The starting design is a 120-residue nanobody aimed at a putative hydrolase from Streptomyces, or possibly one domain of it.

Target sequence: MSTPPQSGPDALPTPAQSVLLLIDHQPLPYLYSHRPTTVFGNVLSLAKAAEACRVPTVLTTSTEEHSGPLLQPLQVLFPDRGPITRTVTDPWQDRRVVDAVQATGRKNLVIAGLYTETCVTLSALHAADEGYAVHVVTDACAGVTAEAHELAVRRMALAGVVPVTRAAVGTRWAPHRTRNQQLLATLVPEAGA

Starting nanobody: EVQLVESGGGLVQAGGSLRLSCAASGFTISGYVLYWYRQAPGKEREWVAAINKDLLTFYADSVKGRFTISRDNSKNTVYLQMNSLKPEDTAVYYCNVQKMLGIGIYRNYWGQGTQVTVSS

Backbone model:
Amino acid sequence: MSTPPQSGPDALPTPAQSVLLLIDHQPLPYLYSHRPTTVFGNVLSLAKAAEACRVPTVLTTSTEEHSGPLLQPLQVLFPDRGPITRTVTDPWQDRRVVDAVQATGRKNLVIAGLYTETCVTLSALHAADEGYAVHVVTDACAGVTAEAHELAVRRMALAGVVPVTRAAVGTRWAPHRTRNQQLLATLVPEAGA
Amino acid sequence: EVQLVESGGGLVQAGGSLRLSCAASGFTISGYVLYWYRQAPGKEREWVAAINKDLLTFYADSVKGRFTISRDNSKNTVYLQMNSLKPEDTAVYYCNVQKMLGIGIYRNYWGQGTQVTVSS
């Protein structure tokens, strides 16, 4: 297996090892999610940290004519990178998504998105089967219900996907004191759309 | 029988305000996502605003900062406060309520619409 277990303080991947996958941060998924405000604040903080640390970020949306466009704060943060728009449920079944992740050359996939129990779980499990070391940022994911979210996290953990928090990832990505203070300020949850 | 009845439309001068109401009967709105849409003459129906059970709101860029959606579950009613109205806001406004029954499957109800006309 190409997904070794990681534990201890350095278990989380460095920025140079990581690619961030942001799944379906659109109005409709957030409207039906169990904790939309908290999750989007964490997603935005994580995305800012990824940009500050030069972690490649792949964005997906699903069926924008029904679910709405990528949320505006993420559009502003990634002005030269439009999302990959798909109609299939599992982002990992869209060749363009897989190719974009593969093109980074990174073996550590960090996932934040909606819904935890569907699009996130499916892509995480498929990517893990393909040899990626997969981390799911659970406080930057939401399900339709809290129960569905928690069960999905447990399912992914049993399959070797590593549940993490946005703060843990941010601390790992910015270990220097001065840079860490700046990055930690961006990781504080902000109320948001 | 399920009904959504919009009210509060009318003629208003540019810069003015209107408050639309949509009263639901035959079901409770508390678990639904509530929407306002509009359809201007010669254009496709477009989404305007949404509010969910947790009071999370989203607005179309064209109305952001001017329109406010709200809900009162005790009155089974959704509102759209429209300020700083422009002639471009002239449309029939529809309320829509939706509940997710499964991935990609929604139960949804539409009102018949209320006319808003903004004169210059």

Numbering runs sequentially along each chain, without an antibody scheme. All structures and effects on binding here come from modeling, and none has been tested experimentally.

The nanobody sits on a largely hydrophobic helical stretch of the target, from P27 to Y32. Its V33 and Y35 in CDR1, along with A50, N52 and F58 in CDR2, gather around target L31, while its L56 reaches target P36. CDR3 meets target Y32 through Q98, M100 and Y106, and extends to the target's loop residues Y115, T118 and V144. This design is the current lead until another beats it, and each new design is made from the lead.

## Design 1: V33A and Y106A

Versus the current lead, V33A with Y106A is predicted to bind far worse. V33 lies against target L31 and Y32, and Y106 against target L28 and Y32. With alanine at both sites, no reliable binding arrangement emerges. Stripping away so much nonpolar surface probably uncovers the helix, though the two effects can't be separated.

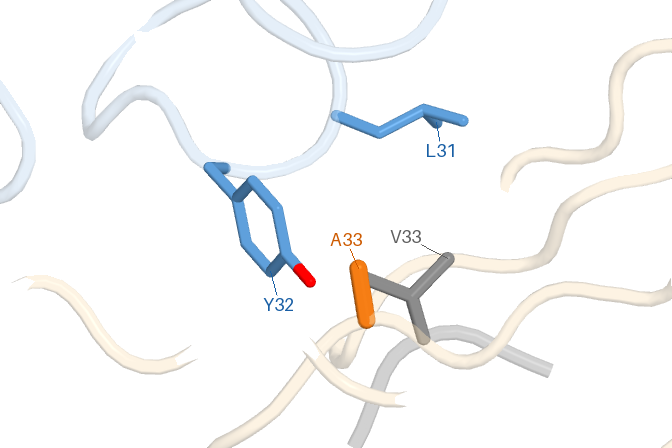
V33A beside target L31 and Y32, with the old side chain in gray, the new one in orange and target residues in blue. Dashes in these pictures mark polar contacts in a single prediction; some don't hold up in repeat predictions, and the text doesn't count them.

## Design 2: Y35R and D54Y

Should Y35R and D54Y be made, predicted recognition of the target deteriorates sharply. Y35 contacts target L31, while D54 in CDR2 only grazes target S33, H34 and P36. The variant finds no convincing fit. A charge beside leucine could be costly, as could a bulky ring at the rim.

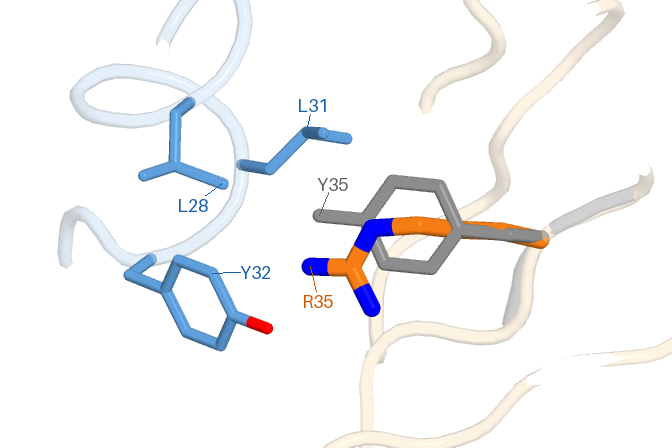
Y35R near target L28, L31 and Y32, with the variant overlaid on the earlier pose.

## Design 3: K53L

The verdict on K53L is that it should strongly destabilize binding. This CDR2 lysine merely brushes target S33 and H34, yet with leucine the model cannot place the nanobody with confidence. Such light contacts don't explain the loss.

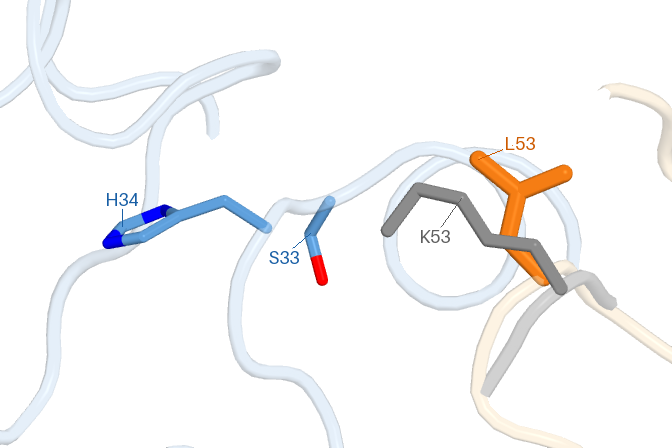
K53L near target S33 and H34, with the variant overlaid on the earlier pose.

## Design 4: L56I

Compared with the lead, L56I is expected to bind much more weakly. L56 rests on target Y30 and P36, and the isoleucine version has no dependable pose. The two residues are the same size, but isoleucine branches closer to the backbone, which may be awkward in these particular surroundings.

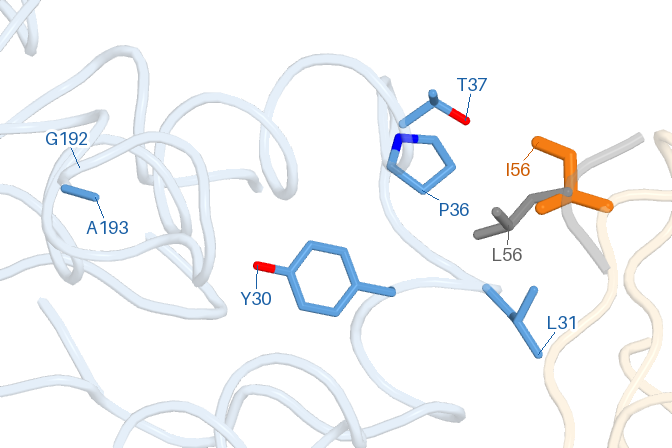
L56I with target Y30, L31, P36 and T37.

## Design 5: L56W

With L56W, modeled recognition falls steeply. Tryptophan offers more hydrophobic surface than leucine, but no credible complex results. Its rigid double ring may be too large for the spot by target Y30 and P36.

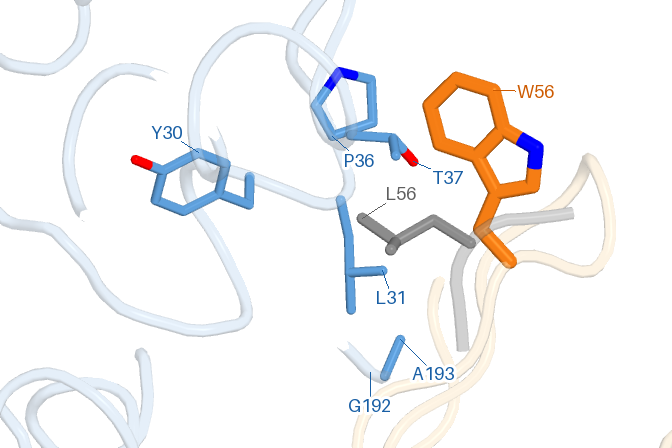
L56W with target Y30, L31, P36 and T37.

## Design 6: A50R and N52G

A50R with N52G comes out as heavily destabilizing in the prediction. Both original residues touch target L31, and N52 also hydrogen-bonds to its backbone. The variant's placement is uncertain. Arginine brings bulk and charge to a small nonpolar site, while glycine removes the bonding side chain, so either could be responsible.

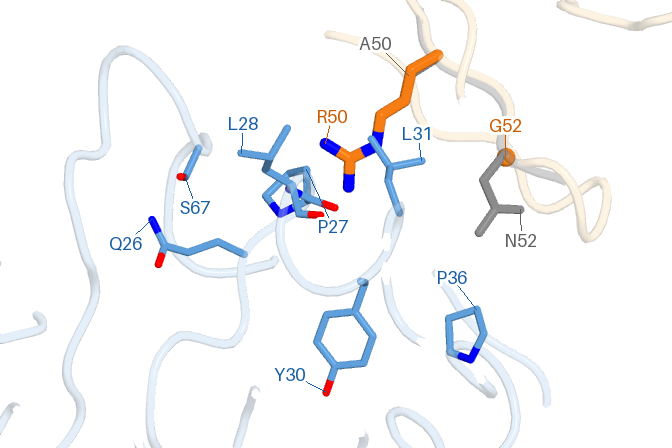
A50R and N52G around target P27, L28, Y30 and L31, with the variant overlaid on the earlier pose.

## Design 7: N52S and F58V

Against the lead, N52S with F58V is computed to bind far worse. The F58 ring spans target P27, Y30, L31 and L71, a patch valine is probably too small to cover. Serine may also fall short of the backbone that N52 reaches. The model settles on no trustworthy pose, leaving the blame undivided.

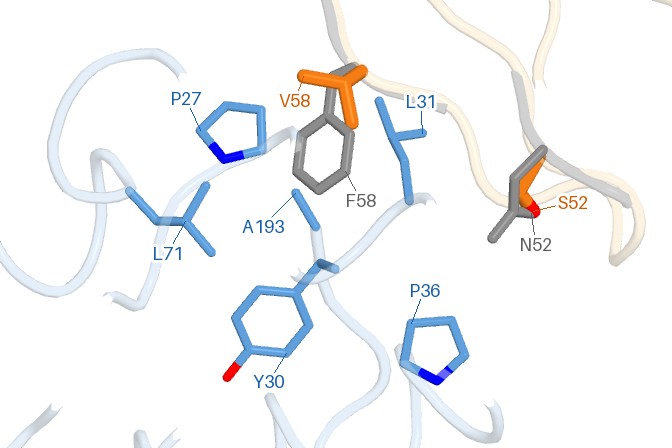
N52S and F58V near target P27, Y30, L31 and L71, with the variant overlaid on the earlier pose.

## Design 8: Y106I

If Y106I is made, recognition is expected to suffer badly. Tyrosine lies against target L28 and Y32, whereas isoleucine yields no well-defined complex. With only one residue changed, this suggests that hydrophobicity alone is insufficient here. The flat ring, its hydroxyl or both seem to matter.

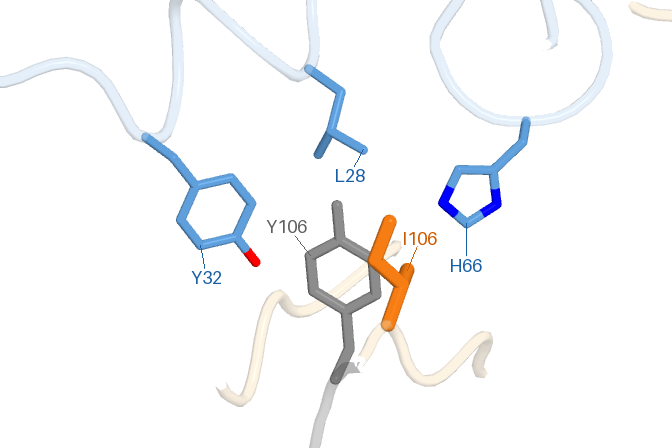
Y106I with target L28, Y32 and H66.

## Design 9: N52D

The predicted verdict on N52D is severe destabilization. Asparagine contacts target L31 and bonds to its backbone, but aspartate leaves the docking unresolved. Their shapes are nearly identical, which points to chemistry: aspartate cannot donate a side-chain hydrogen bond, and its charge is costly to bury.

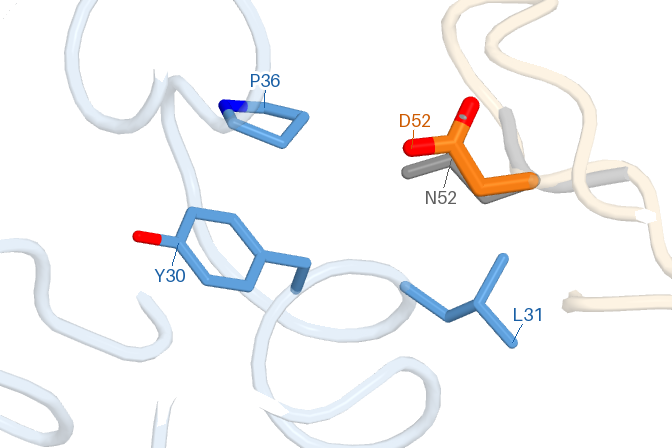
N52D near target Y30, L31 and P36, with the variant overlaid on the earlier pose.

## Design 10: I103P and R107E

Versus the lead, I103P with R107E is predicted to bind better. In CDR3, I103 touches only target T118, while proline also meets target Y115 and V144. Position 107 makes no lasting contact as either residue.

The pose shifts as well. Binder Y35 and A50 leave target L31, binder V33 and Y35 pick up target L28, and the V33 backbone bonds to target Y32. Proline may stiffen the loop in a useful shape, but the charge reversal could contribute too. Both replacements enter the new lead.

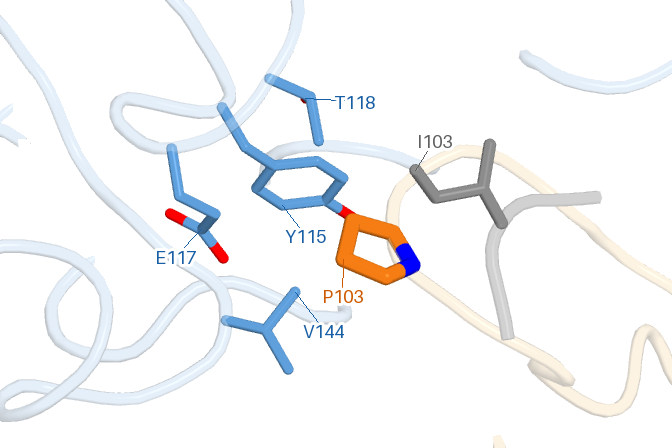
I103P with target Y115, E117, T118 and V144.

## Design 11: Q98N

Should Q98N be made, modeled recognition improves. In the shifted pose, Q98 contacts target L28 and H66 and bonds to the H66 backbone. The shorter asparagine gives up H66, keeps L28 and its own backbone bond to target Y32, and adds a side-chain bond to Y32.

Elsewhere, framework W47 gains target P69, while V33 loses its backbone bond. The shorter amide may simply fit better beside the helix. Q98N is carried forward.

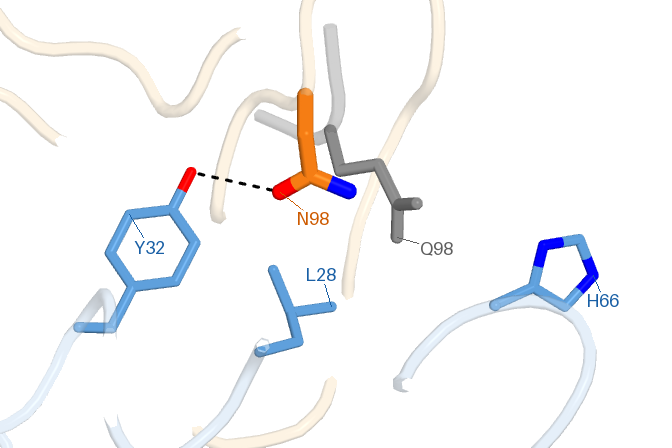
Q98N with target L28, Y32 and H66.

## Design 12: V33S and Y106F

The model judges V33S with Y106F strongly destabilizing. By now V33 touches target L28, L31 and Y32, and Y106 has a hydrogen bond to target Y115 alongside its packing. The variant has no secure pose. Serine puts a polar group in a greasy spot and phenylalanine lacks the bonding hydroxyl, so both are plausible causes.

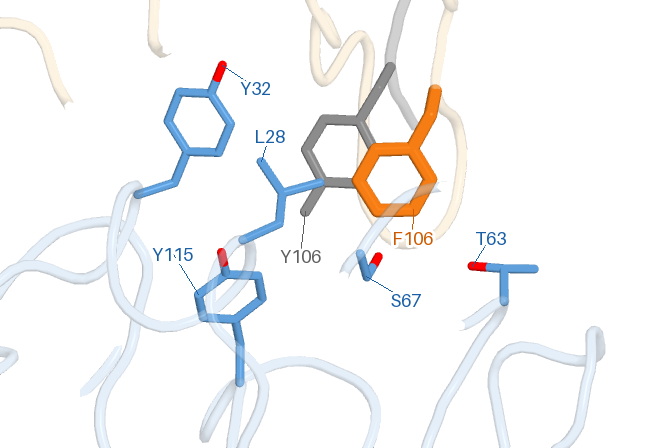
Y106F with target L28, Y32, S67 and Y115.

## Design 13: V33L and N52M

Relative to the lead, V33L with N52M is expected to bind worse. The nanobody adopts a different pose, with L33 touching target P27 in place of L28, L31 and Y32. M52 meets target P27, Y30, F40 and L71, without asparagine's bond to the L31 backbone. These larger side chains find hydrophobic partners, but apparently at the cost of a better arrangement.

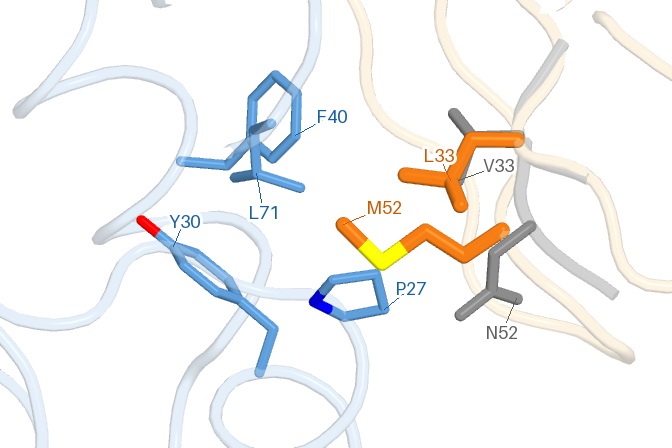
V33L and N52M with target P27, Y30, F40 and L71, with the old binder overlaid on the new pose.

## Design 14: G102S

With G102S, predicted recognition gets better. Neither glycine nor serine holds a steady contact with the target, so the contacts offer no explanation. Serine might restrain CDR3 next to P103, since it allows fewer backbone shapes. The replacement joins the lead.

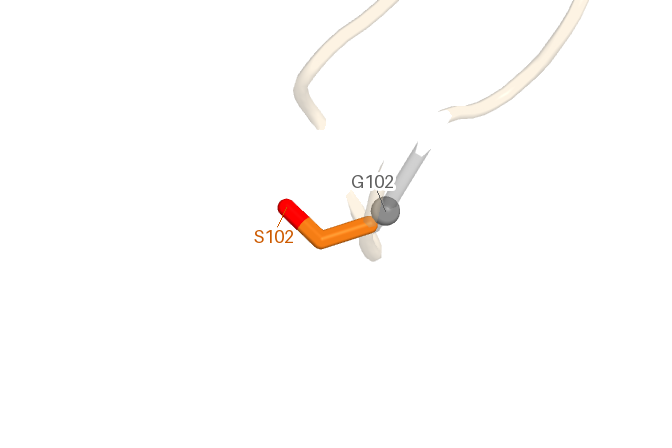
G102S, with no target residue close enough to be drawn.

## Design 15: F58W

The computed verdict on F58W is destabilizing. Tryptophan keeps phenylalanine's contacts with target P27, Y30 and L71 but loses L31. A bond that binder Y35 makes in the lead, to the backbone of target H66, also disappears. The larger ring probably nudges the interface out of line.

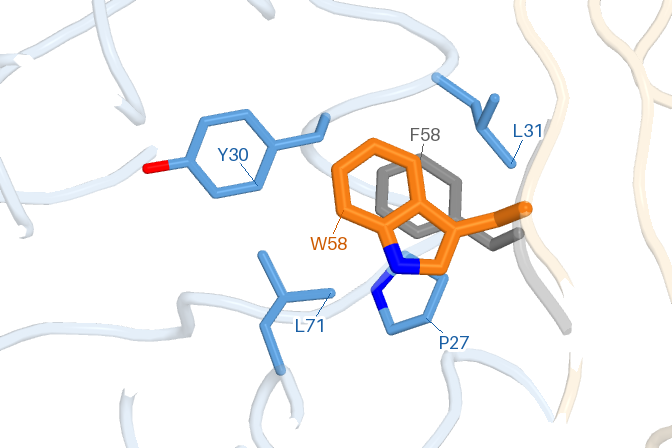
F58W with target P27, Y30, L31 and L71.

## Design 16: S30R and N108I

Next to the lead, S30R with N108I is predicted to bind worse. Position 30 in CDR1 has no consistent target contact before or after. In CDR3, isoleucine settles against target H66, which N108 only skims. However, binder Y35 loses its bond to the H66 backbone and binder N98 its side-chain bond to target Y32, perhaps outweighing the new packing.

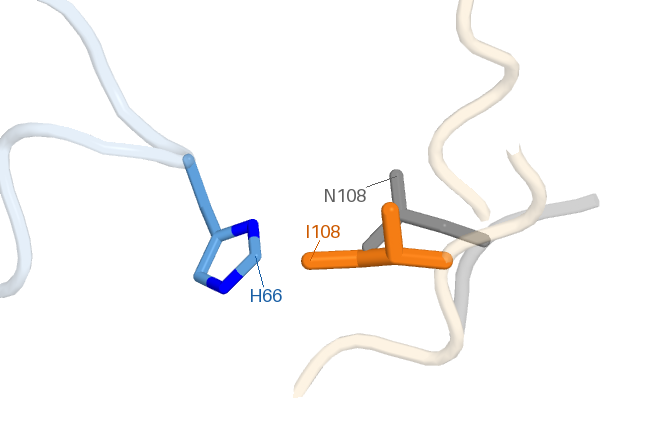
N108I beside target H66, in the design that also carries S30R.

## Design 17: N108I

Should N108I be made alone, expected recognition deteriorates. Isoleucine again rests on target H66, and framework D61 gains a hydrogen bond to target Q72. These additions don't explain the decline, but S30R is evidently not needed for it. A polar residue may suit this edge better.

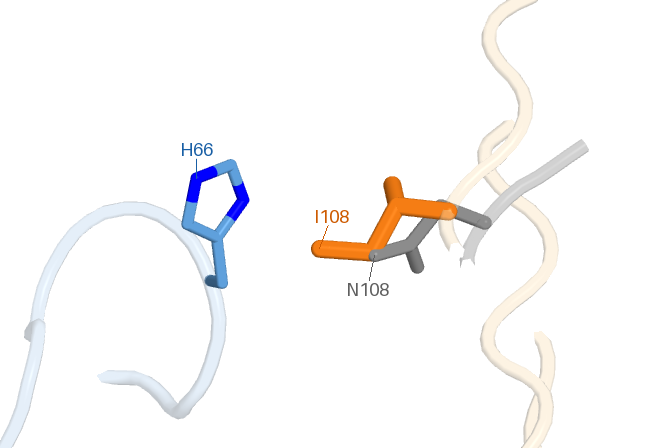
N108I beside target H66.

## Design 18: Y35S and L56I

The prediction rates Y35S with L56I as stabilizing. Serine gives up tyrosine's contact with target L28 and its bond to the H66 backbone, while I56 touches target L31 and P36 just as L56 does in the lead. Binder V33 regains its backbone bond to target Y32 and binder N108 packs against target H66, though N98 loses its side-chain bond.

L56I alone was strongly unfavorable in the starting design, so its effect seems to depend on context. The shifted pose, or room freed by serine, may accommodate it. Neither replacement can be credited separately, and both are kept.

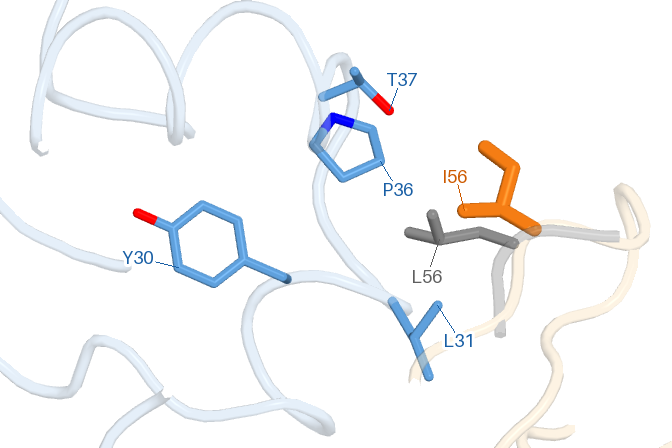
L56I with target Y30, L31, P36 and T37.

## What this target wants

Design 18 is the best overall, carrying Y35S, L56I, Q98N, G102S, I103P and R107E. It is predicted to bind far better than the start, with a confidently modeled interface.

Final nanobody: EVQLVESGGGLVQAGGSLRLSCAASGFTISGYVLSWYRQAPGKEREWVAAINKDLITFYADSVKGRFTISRDNSKNTVYLQMNSLKPEDTAVYYCNVNKMLSPGIYENYWGQGTQVTVSS

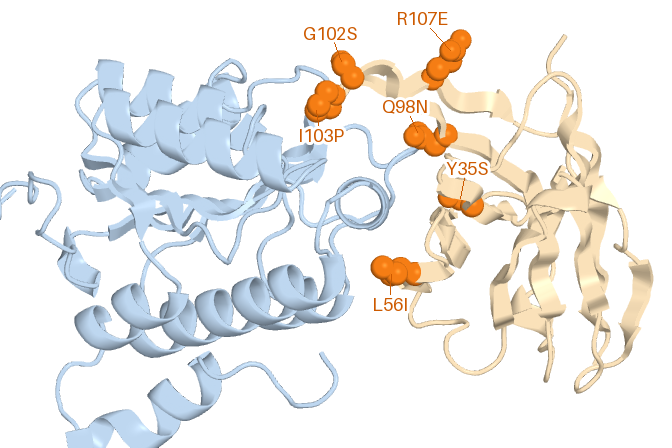
The final complex, with the target in pale blue, the binder in pale orange and side chains that differ from the start as orange spheres.

The predictions favor closely fitted cover for the target's P27 to Y32 helix. On the binder, that means valine at 33 against target L28, L31 and Y32, phenylalanine at 58 across target P27, Y30, L31 and L71, and a medium aliphatic residue at 56 by target P36. They also favor a neutral amide at 52 to bond with the target's L31 backbone, the short asparagine at 98, and tyrosine at 106, which packs on the helix and bonds to target Y115.

Around that core, binder M100 and P103 reach target V144, and framework Y37, W47 and W110 meet the target's E65 to P69 loop, although only 103 was varied among these. Serine is favored at 102. Serine at 35 and the P103 and E107 pair have support only as parts of combined changes.

The modeled results argue against charge beside target L31, tryptophan at binder 56 or 58, leucine at 53, isoleucine at 108, and combinations that pare down 33 and 106. On this surface, shape and well-placed polar groups appear to count for more than added hydrophobic bulk.